The target was a DNA-binding helix-turn-helix protein from *Holdemania*, possibly a single domain of it, with the sequence: MSKEKKDHVDYCLLGQRVRRARMKLNLTQEVLAEKVGVSIPTISHIETGTNKVSLELFVSIANALNVTPDELIMDSVPKLTAFYMKDIREELKDCSPAEYKILTEMLASMKAALRRYPRNNEDE

The starting binder was a nanobody, numbered sequentially along the chain shown: EVKLVESGGGLVQPGGSLRLSCAASGSIRSLDSVGWYRQTPGKQRDLVADITSDGDIIYGDSVKGRFTISRDNTKNTVYLQMNSLKPEDTAVYYCYGFKVRSGDYWGQGTQVTVSS

Predicted complex (target, then binder):
């Protein structure tokens, strides 16, 4: 079994995603803390990225927020980009050949534009 | 450190409009999100609207379709346009900022009163 890389979870980005998901449900930190059985400061520290979240609590938070765990950690798991290809396939599966051709040409154009004007490289 | 100062509160009739402004003393781009909460006496602060540095916007359920949050990075200011105001919108409105590893930043609040 190949060694898994350790400490590649970006807890700051994970915390931001937890916070946004909670806000989208209009839940306070107090209500979320009650739902998952932890103190309010525990939720606050997870959302700011100052504490690592345990696997059990992470799953509880995902369930309480009605999101998939991958929605919360996708920034730390590079292969999840490939997983989101399934969603694109599902959107395209009822397209006619003509619709598919147009959509793929538009996608290619958008990708090319993004690569001409990369956000970080152009600012330096 | 960022300091947030609200302005634009006041008295308005039901159905009226009001625009709140929040000026930041530091760069609002340094915050991961900025927005507005409101509080009535004896209750917790409720989310009104919030916008991330990437432009993702969340509105509270009671204000969707009536309120619009926007940001002007050149003026270092966040705006809340409030339309079709109701008596239930009466509250102290707080400008709010969030920065990972630093936490929450709160303004002093501005009173909005919707009364016939």
């Amino acid at each position: 079994m190949s060694k898994e890389k350790k400490d590649h979870v970006d807890y700051c980005l994970l915390g931001q995603r937890v916070r946004r998901a909670r806000m989208k449900l209009n839940l306070t930190q107090e209500v979320l803390a009650e739902k998952v059985g932890v103190s309010i400061p525990t939720i606050s520290h997870i959302e700011t990225g100052t504490n690592k979240v345990s696997l059990e609590l992470f799953v509880s938070i995902a369930n309480a927020l009605n999101v998939t765990p991958d929605e919360l950690i996708m920034d730390s798991v590079p292969k999840l980009t490939a997983f989101y290809m399934k969603d694109i396939r599902e959107e395209l599966k009822d397209c006619s050949p003509a619709e598919y051709k147009i959509l793929t040409e538009m996608l290619a154009s958008m990708k090319a534009a993004l690569r001409r004007y990369p956000r970080n490289n152009e600012d330096e | 450190e960022v300091k947030l100062v609200e302005s634009g509160g006041g008295l308005v009739q039901p159905g009226g409009s009001l625009r709140l402004s929040c000026a930041a003393s530091g760069s609002i781009r340094s915050l991961d999100s900025v927005g507005w909460y409101r509080q009535t006496p004896g209750k917790q602060r409720d989310l009104v609207a919030d916008i991330t540095s990437d432009g993702d916007i969340i509105y509270g359920d009671s204000v969707k379709g009536r309120f619009t949050i926007s940001r002007d990075n050149t003026k270092n200011t966040v705006y809340l346009q409030m339309n079709s105001l109701k008596p239930e919108d009466t509250a102290v409105y707080y400008c709010y900022g969030f920065k990972v590893r630093s936490g929450d930043y709160w303004g002093q609040g501005t009173q909005v009163t919707v009364s016939s």

All structures and effects described here were computed from modelled interfaces; none was measured by experiment.

The first mutant carried two mutations, T52W in CDR2 and V100T in CDR3, with the starting binder as the parent. Together they were predicted to render the binder much more potent at binding the target, and both were carried forward. The starting binder had no dependable modelled pose, so its old contacts could not be described. In the mutant, W52 packed on the target's Q16, R19 and R20, while T100 packed on C12 and hydrogen-bonded to Q16. A broad aromatic ring and a small polar group probably suited this mixed surface, but the two contributions could not be separated.

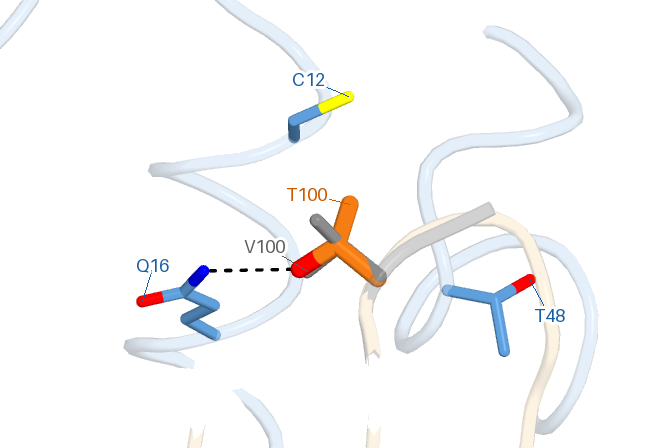
Close-up of V100T with target residues C12, Q16 and T48; the old side chain is gray, the new one orange and the target's residues blue. These views use one predicted model apiece and draw its polar contacts as dashes; the text follows the consensus of the predictions, so the two can differ.

D54E lengthened an acidic side chain in CDR2. The mutation was predicted to make binding weaker, and the parent was kept. Both D54 and E54 formed a salt bridge with the target's R20, so charge alone did not explain the result. Elsewhere, the framework residue Q44 lost its hydrogen bond to the target's E30. The longer side chain may have fitted less well beside R20.

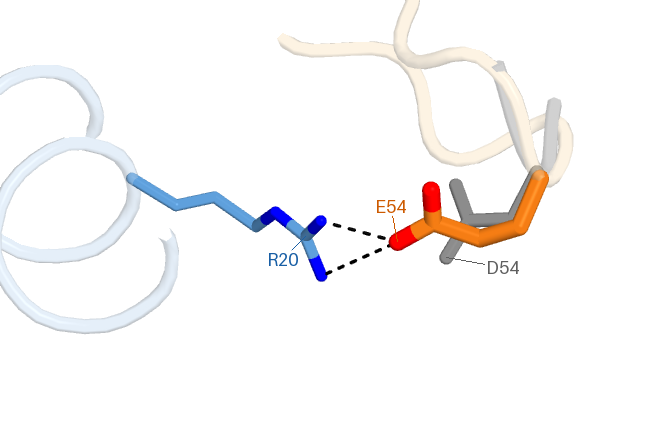
Close-up of D54E with target residue R20.

F98W exchanged one CDR3 aromatic residue for a larger one. For this mutant, predicted binding to the target was higher than for the parent, and W98 was carried forward. F98 had packed on the target's R19 and T48; W98 packed on Q16, R19, E47 and T48. The backbones of Y59 and D61 also gained hydrogen bonds to N26, and D61 packed on that residue. In exchange, I58 lost its packing on R20, and T100 lost its contacts with C12 and Q16. The larger aromatic surface probably outweighed those losses.

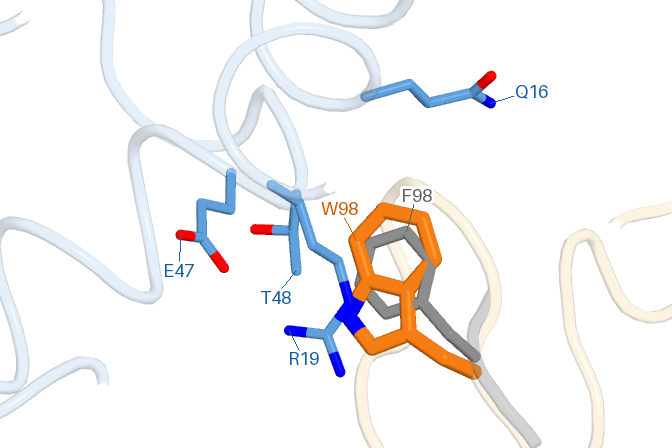
Close-up of F98W with target residues Q16, R19, E47 and T48.

D50M replaced an acidic CDR2 residue with a flexible hydrophobic one. The mutation was predicted to render the binder much less potent than the parent, which was retained. Both D50 and M50 packed on the target's M23, so the direct contact did not account for the drop. D32 gained packing on Q16, but the backbone hydrogen bonds from Y59 and D61 to N26 disappeared, which may have contributed.

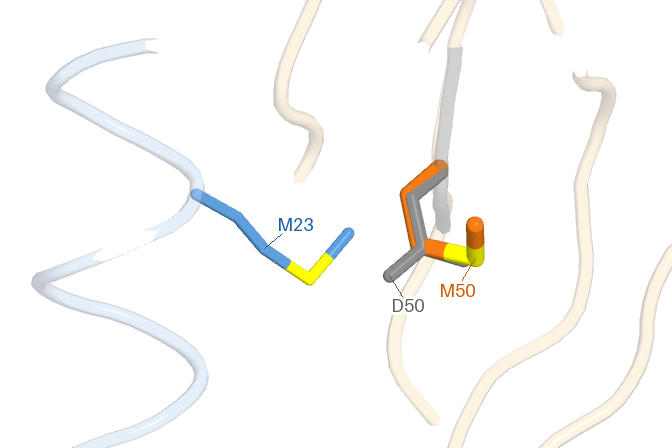
Close-up of D50M with target residue M23, the old binder laid onto the new pose.

D54Q and D56M were introduced together in CDR2. The pair was predicted to make binding much weaker, and neither mutation was kept. In the parent, D54 formed a salt bridge with the target's R20, and D56 formed salt bridges with R20 and K24. The mutant gave no dependable pose from which to read new contacts. Removing two negative charges opposite basic residues was a likely cause, although the pair did not show which loss mattered more.

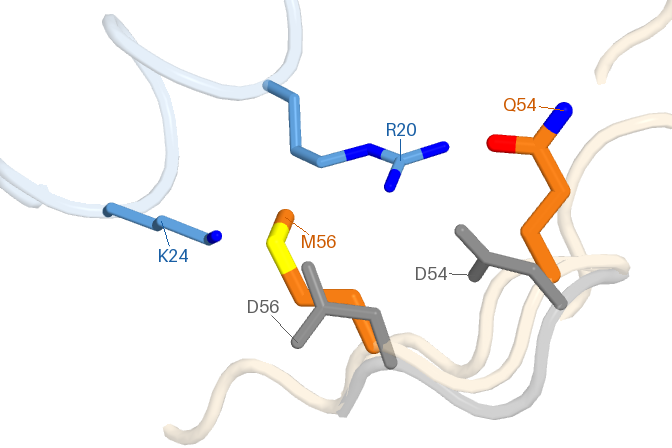
Close-up of D54Q and D56M with target residues R20 and K24, the variant laid onto the earlier design's pose.

D54W put a large aromatic side chain at the same CDR2 position. Predicted binding to the target was much lower than for the parent, which remained in place. D54 had formed a salt bridge with R20, whereas the mutant's pose was too uncertain to assign contacts to W54. Tryptophan is bulky and uncharged, so it probably could not replace the acid opposite this arginine.

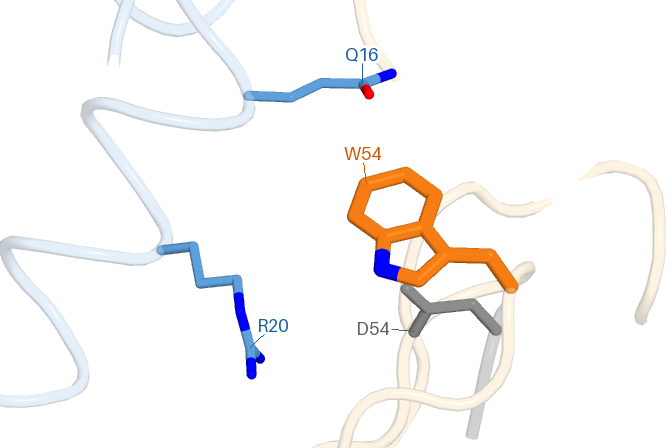
Close-up of D54W with target residues Q16 and R20.

D54E was also made in the parent that carried W98. The mutation was predicted to render the binder less potent at binding the target, and D54 was retained. The salt bridge between residue 54 and the target's R20 was again present with either acid. This time, however, neighbouring D56 lost its own salt bridge with R20. The extra length of glutamate may have disturbed how the two acids shared the arginine.

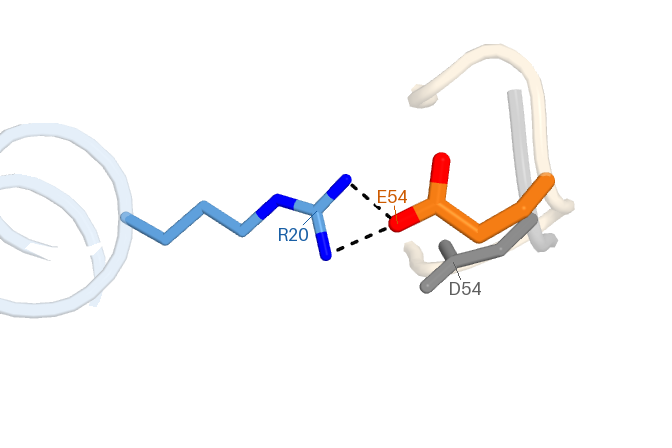
Close-up of D54E with target residue R20, in the parent carrying W98.

D54S substituted a small, neutral polar side chain. The mutation was predicted to make binding much weaker, and the parent was unchanged. The salt bridge from D54 to R20 had no identifiable replacement, because the mutant lacked a reliable pose. Serine can hydrogen-bond but carries no charge, which was probably too little opposite R20.

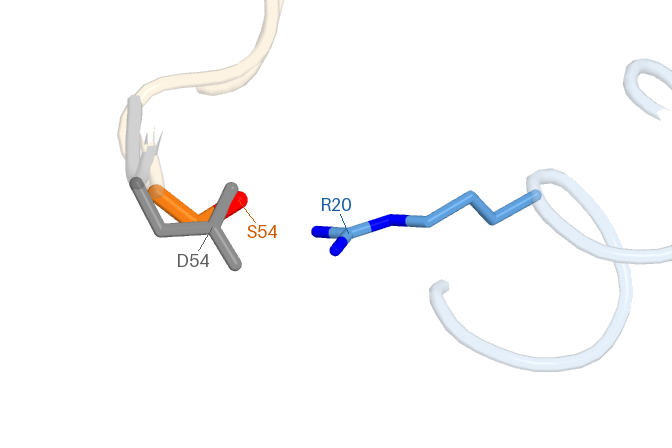
Close-up of D54S with target residue R20, the variant laid onto the earlier design's pose.

I58M exchanged a branched hydrophobic residue in CDR2 for a longer, more flexible one. For this mutant, predicted binding to the target was lower, and I58 was retained. I58 had packed on the target's M23 and K24; M58 kept both contacts and added R20. At the same time, the backbone hydrogen bonds from Y59 and D61 to N26 were lost, as was D61's packing there. The wider local contact perhaps did not compensate for those losses nearby.

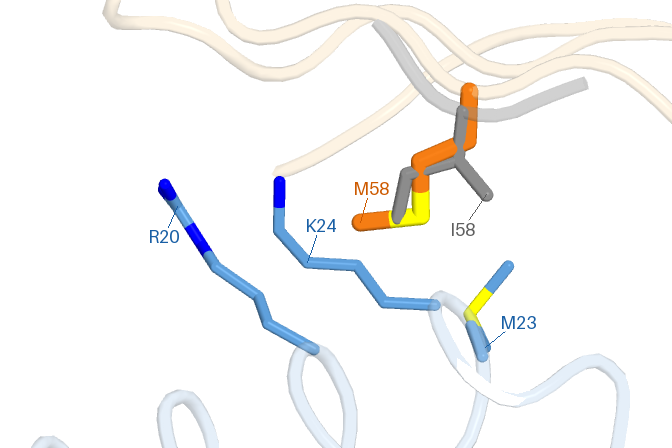
Close-up of I58M with target residues R20, M23 and K24.

D56Q replaced a CDR2 acid with a neutral amide. The mutation was predicted to render the binder less potent than the parent, which was kept. D56 had formed salt bridges with the target's R20 and K24, whereas Q56 made only a hydrogen bond to R20. The loss of negative charge beside two basic residues probably explained the decline.

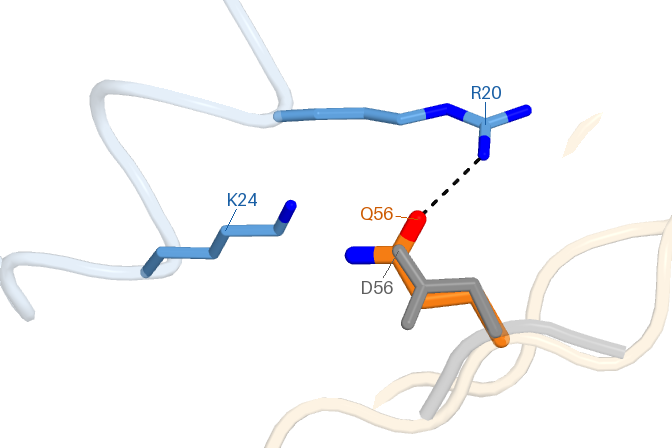
Close-up of D56Q with target residues R20 and K24.

D54G removed the side chain at position 54 altogether. The mutation was predicted to make binding much weaker, and D54 stayed in the parent. The original salt bridge with R20 could not form without an acidic side chain, and the mutant's pose was not reliable enough to show any substitute. The absence of charge was again a plausible reason.

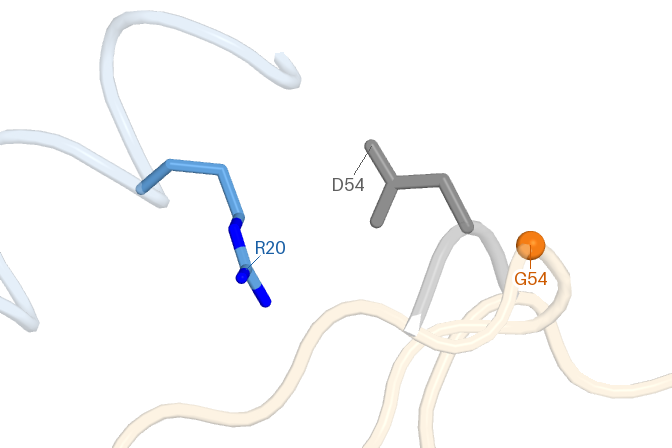
Close-up of D54G with target residue R20.

D56E in CDR2 was combined with R101Y in CDR3. For the double mutant, predicted binding to the target was lower, and neither mutation was carried forward. E56 preserved the salt bridges with R20 and K24. R101 had packed on the target's C12; Y101 packed on C12 and T50 and kept the backbone-to-backbone hydrogen bond with T48. I58 gained packing on R20, and T100 gained contacts with C12 and Q16. However, T100 lost its hydrogen bond to the backbone of T48, and the backbone of Y59 lost its bond to N26. These losses may have mattered, but the effects of the two mutations could not be separated.

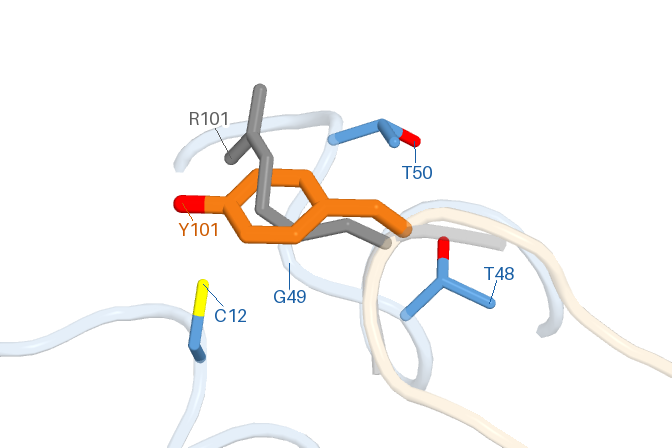
Close-up of R101Y with target residues C12, T48, G49 and T50.

D56N kept roughly the size of the aspartate but removed its charge. The mutation was predicted to render the binder less potent at binding the target, and the parent was retained. The salt bridges from D56 to R20 and K24 gave way to a marginal contact between N56 and R20. Because the two side chains are so similar in size, the missing charge was the likeliest reason.

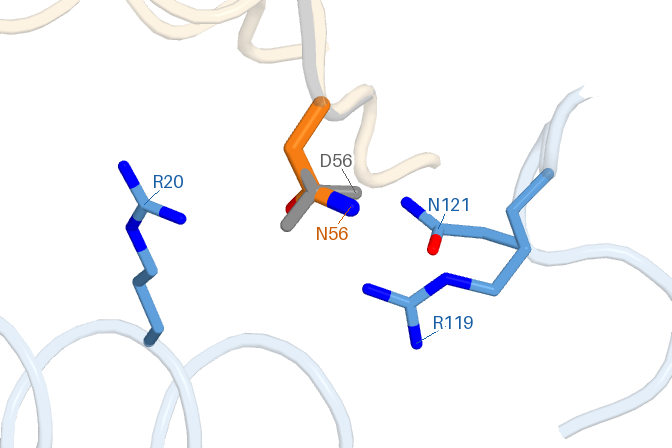
Close-up of D56N with target residues R20, R119 and N121, the old binder laid onto the new pose.

D56T in CDR2 was paired with D104G in CDR3. The pair was predicted to make binding much weaker, and the parent was kept. T56 had only a slight contact with R20 in place of D56's salt bridges with R20 and K24. D104 had only a slight contact with R19, and G104 had no lasting one. The contacts of Y59 and D61 with N26 were also lost. Removing acidic groups near basic residues probably contributed, but the share of each mutation remained unknown.

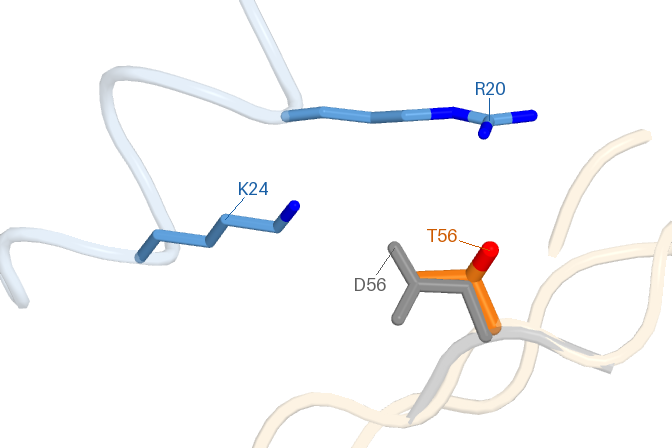
Close-up of D56T with target residues R20 and K24.

Y96D replaced a CDR3 aromatic residue with a short acid. For this mutant, predicted binding to the target was higher, and D96 was carried forward. Y96 had hydrogen-bonded to the target's R19; D96 formed a salt bridge with it, and D104 gained one as well. The backbone hydrogen bond from Y59 to N26 and D61's packing on N26 were lost. The added negative charge near R19 probably outweighed those losses.

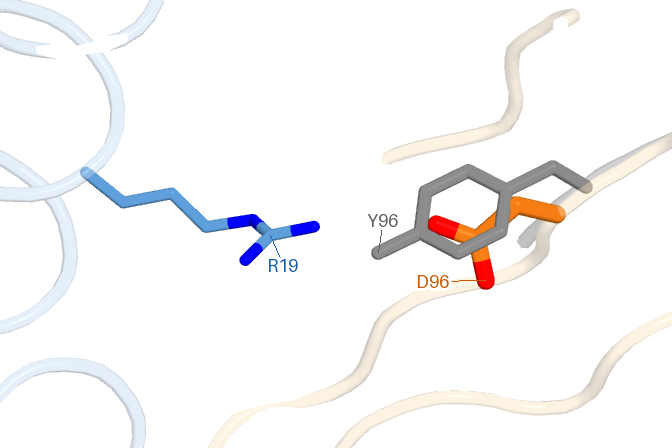
Close-up of Y96D with target residue R19.

W52E and D56E were made together in CDR2. The pair was predicted to render the binder less potent than the parent, which was retained. W52 had packed on Q16, R19 and R20; E52 formed salt bridges with R19 and R20 and still packed on R20. E56 kept the salt bridges with R20 and K24. S33 gained a hydrogen bond to R19, but D104 lost its salt bridge there. The lost aromatic surface may not have been repaid by added charge, although the two mutations were not tested apart in this parent.

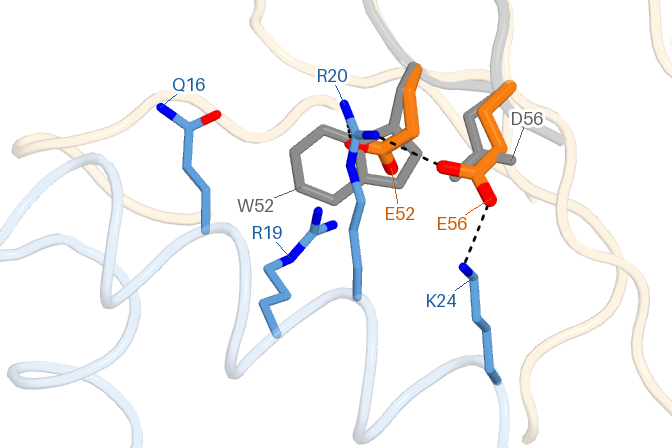
Close-up of W52E and D56E with target residues Q16, R19, R20 and K24.

S33D introduced an acid in CDR1. The mutation was predicted to make binding no different, and S33 stayed in the parent. S33 had made no lasting contact with the target, whereas D33 formed a salt bridge with R19. Since D96 and D104 already engaged that arginine, another acid was perhaps redundant.

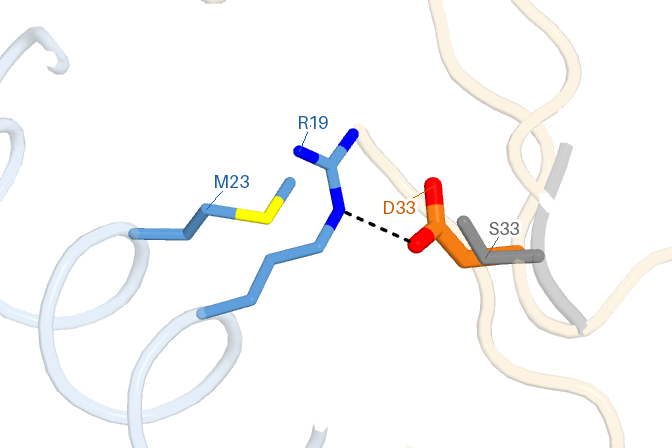
Close-up of S33D with target residues R19 and M23.

D50W placed a large aromatic residue in CDR2. For this mutant, predicted binding to the target was lower, and D50 was retained. Both D50 and W50 packed on M23, but neighbouring W52 lost its packing on Q16. The bulk of the new side chain may have disturbed that contact.

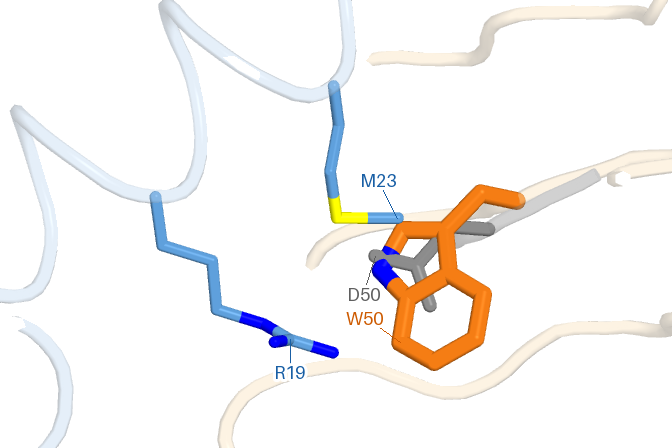
Close-up of D50W with target residues R19 and M23.

The best design overall was the Y96D mutant, which carried T52W, Y96D, F98W and V100T and was predicted to bind much more strongly than the starting binder: EVKLVESGGGLVQPGGSLRLSCAASGSIRSLDSVGWYRQTPGKQRDLVADIWSDGDIIYGDSVKGRFTISRDNTKNTVYLQMNSLKPEDTAVYYCDGWKTRSGDYWGQGTQVTVSS

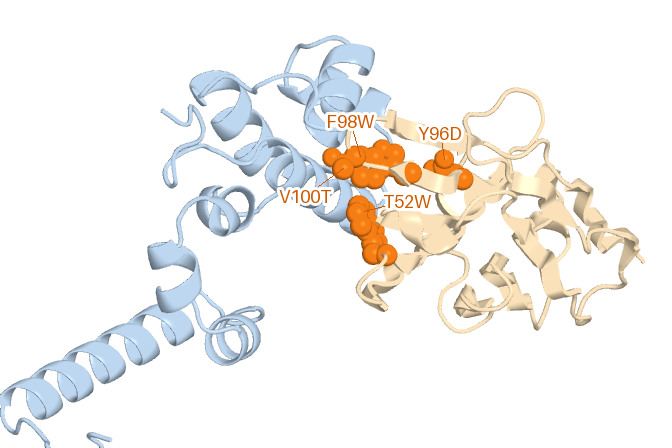
The whole final complex, with the target in pale blue, the binder in pale orange and the side chains that differ from the start as orange spheres.

The predictions favored a binder that set short acids against the target's basic helix residues R19, R20 and K24, with broad aromatic packing alongside. Position 54 called for aspartate: glutamate was worse in two parents despite keeping its salt bridge, and the neutral replacements were much worse, although glutamine was tested only alongside D56M. Aspartate was also preferred at position 56, where asparagine and glutamine each fell short alone; glutamate there was tested only in pairs. At position 96, aspartate was preferred to tyrosine for R19, but a further acid at position 33 brought no predicted gain. Tryptophan was favored over phenylalanine at position 98, facing Q16, R19, E47 and T48. Tryptophan at 52 and threonine at 100 arrived together, so their separate value was uncertain. Near M23, the predictions favored keeping D50 and I58 and avoiding methionine at either position or tryptophan at 50. The roles of R101 and D104 were less certain, because each was changed only together with D56.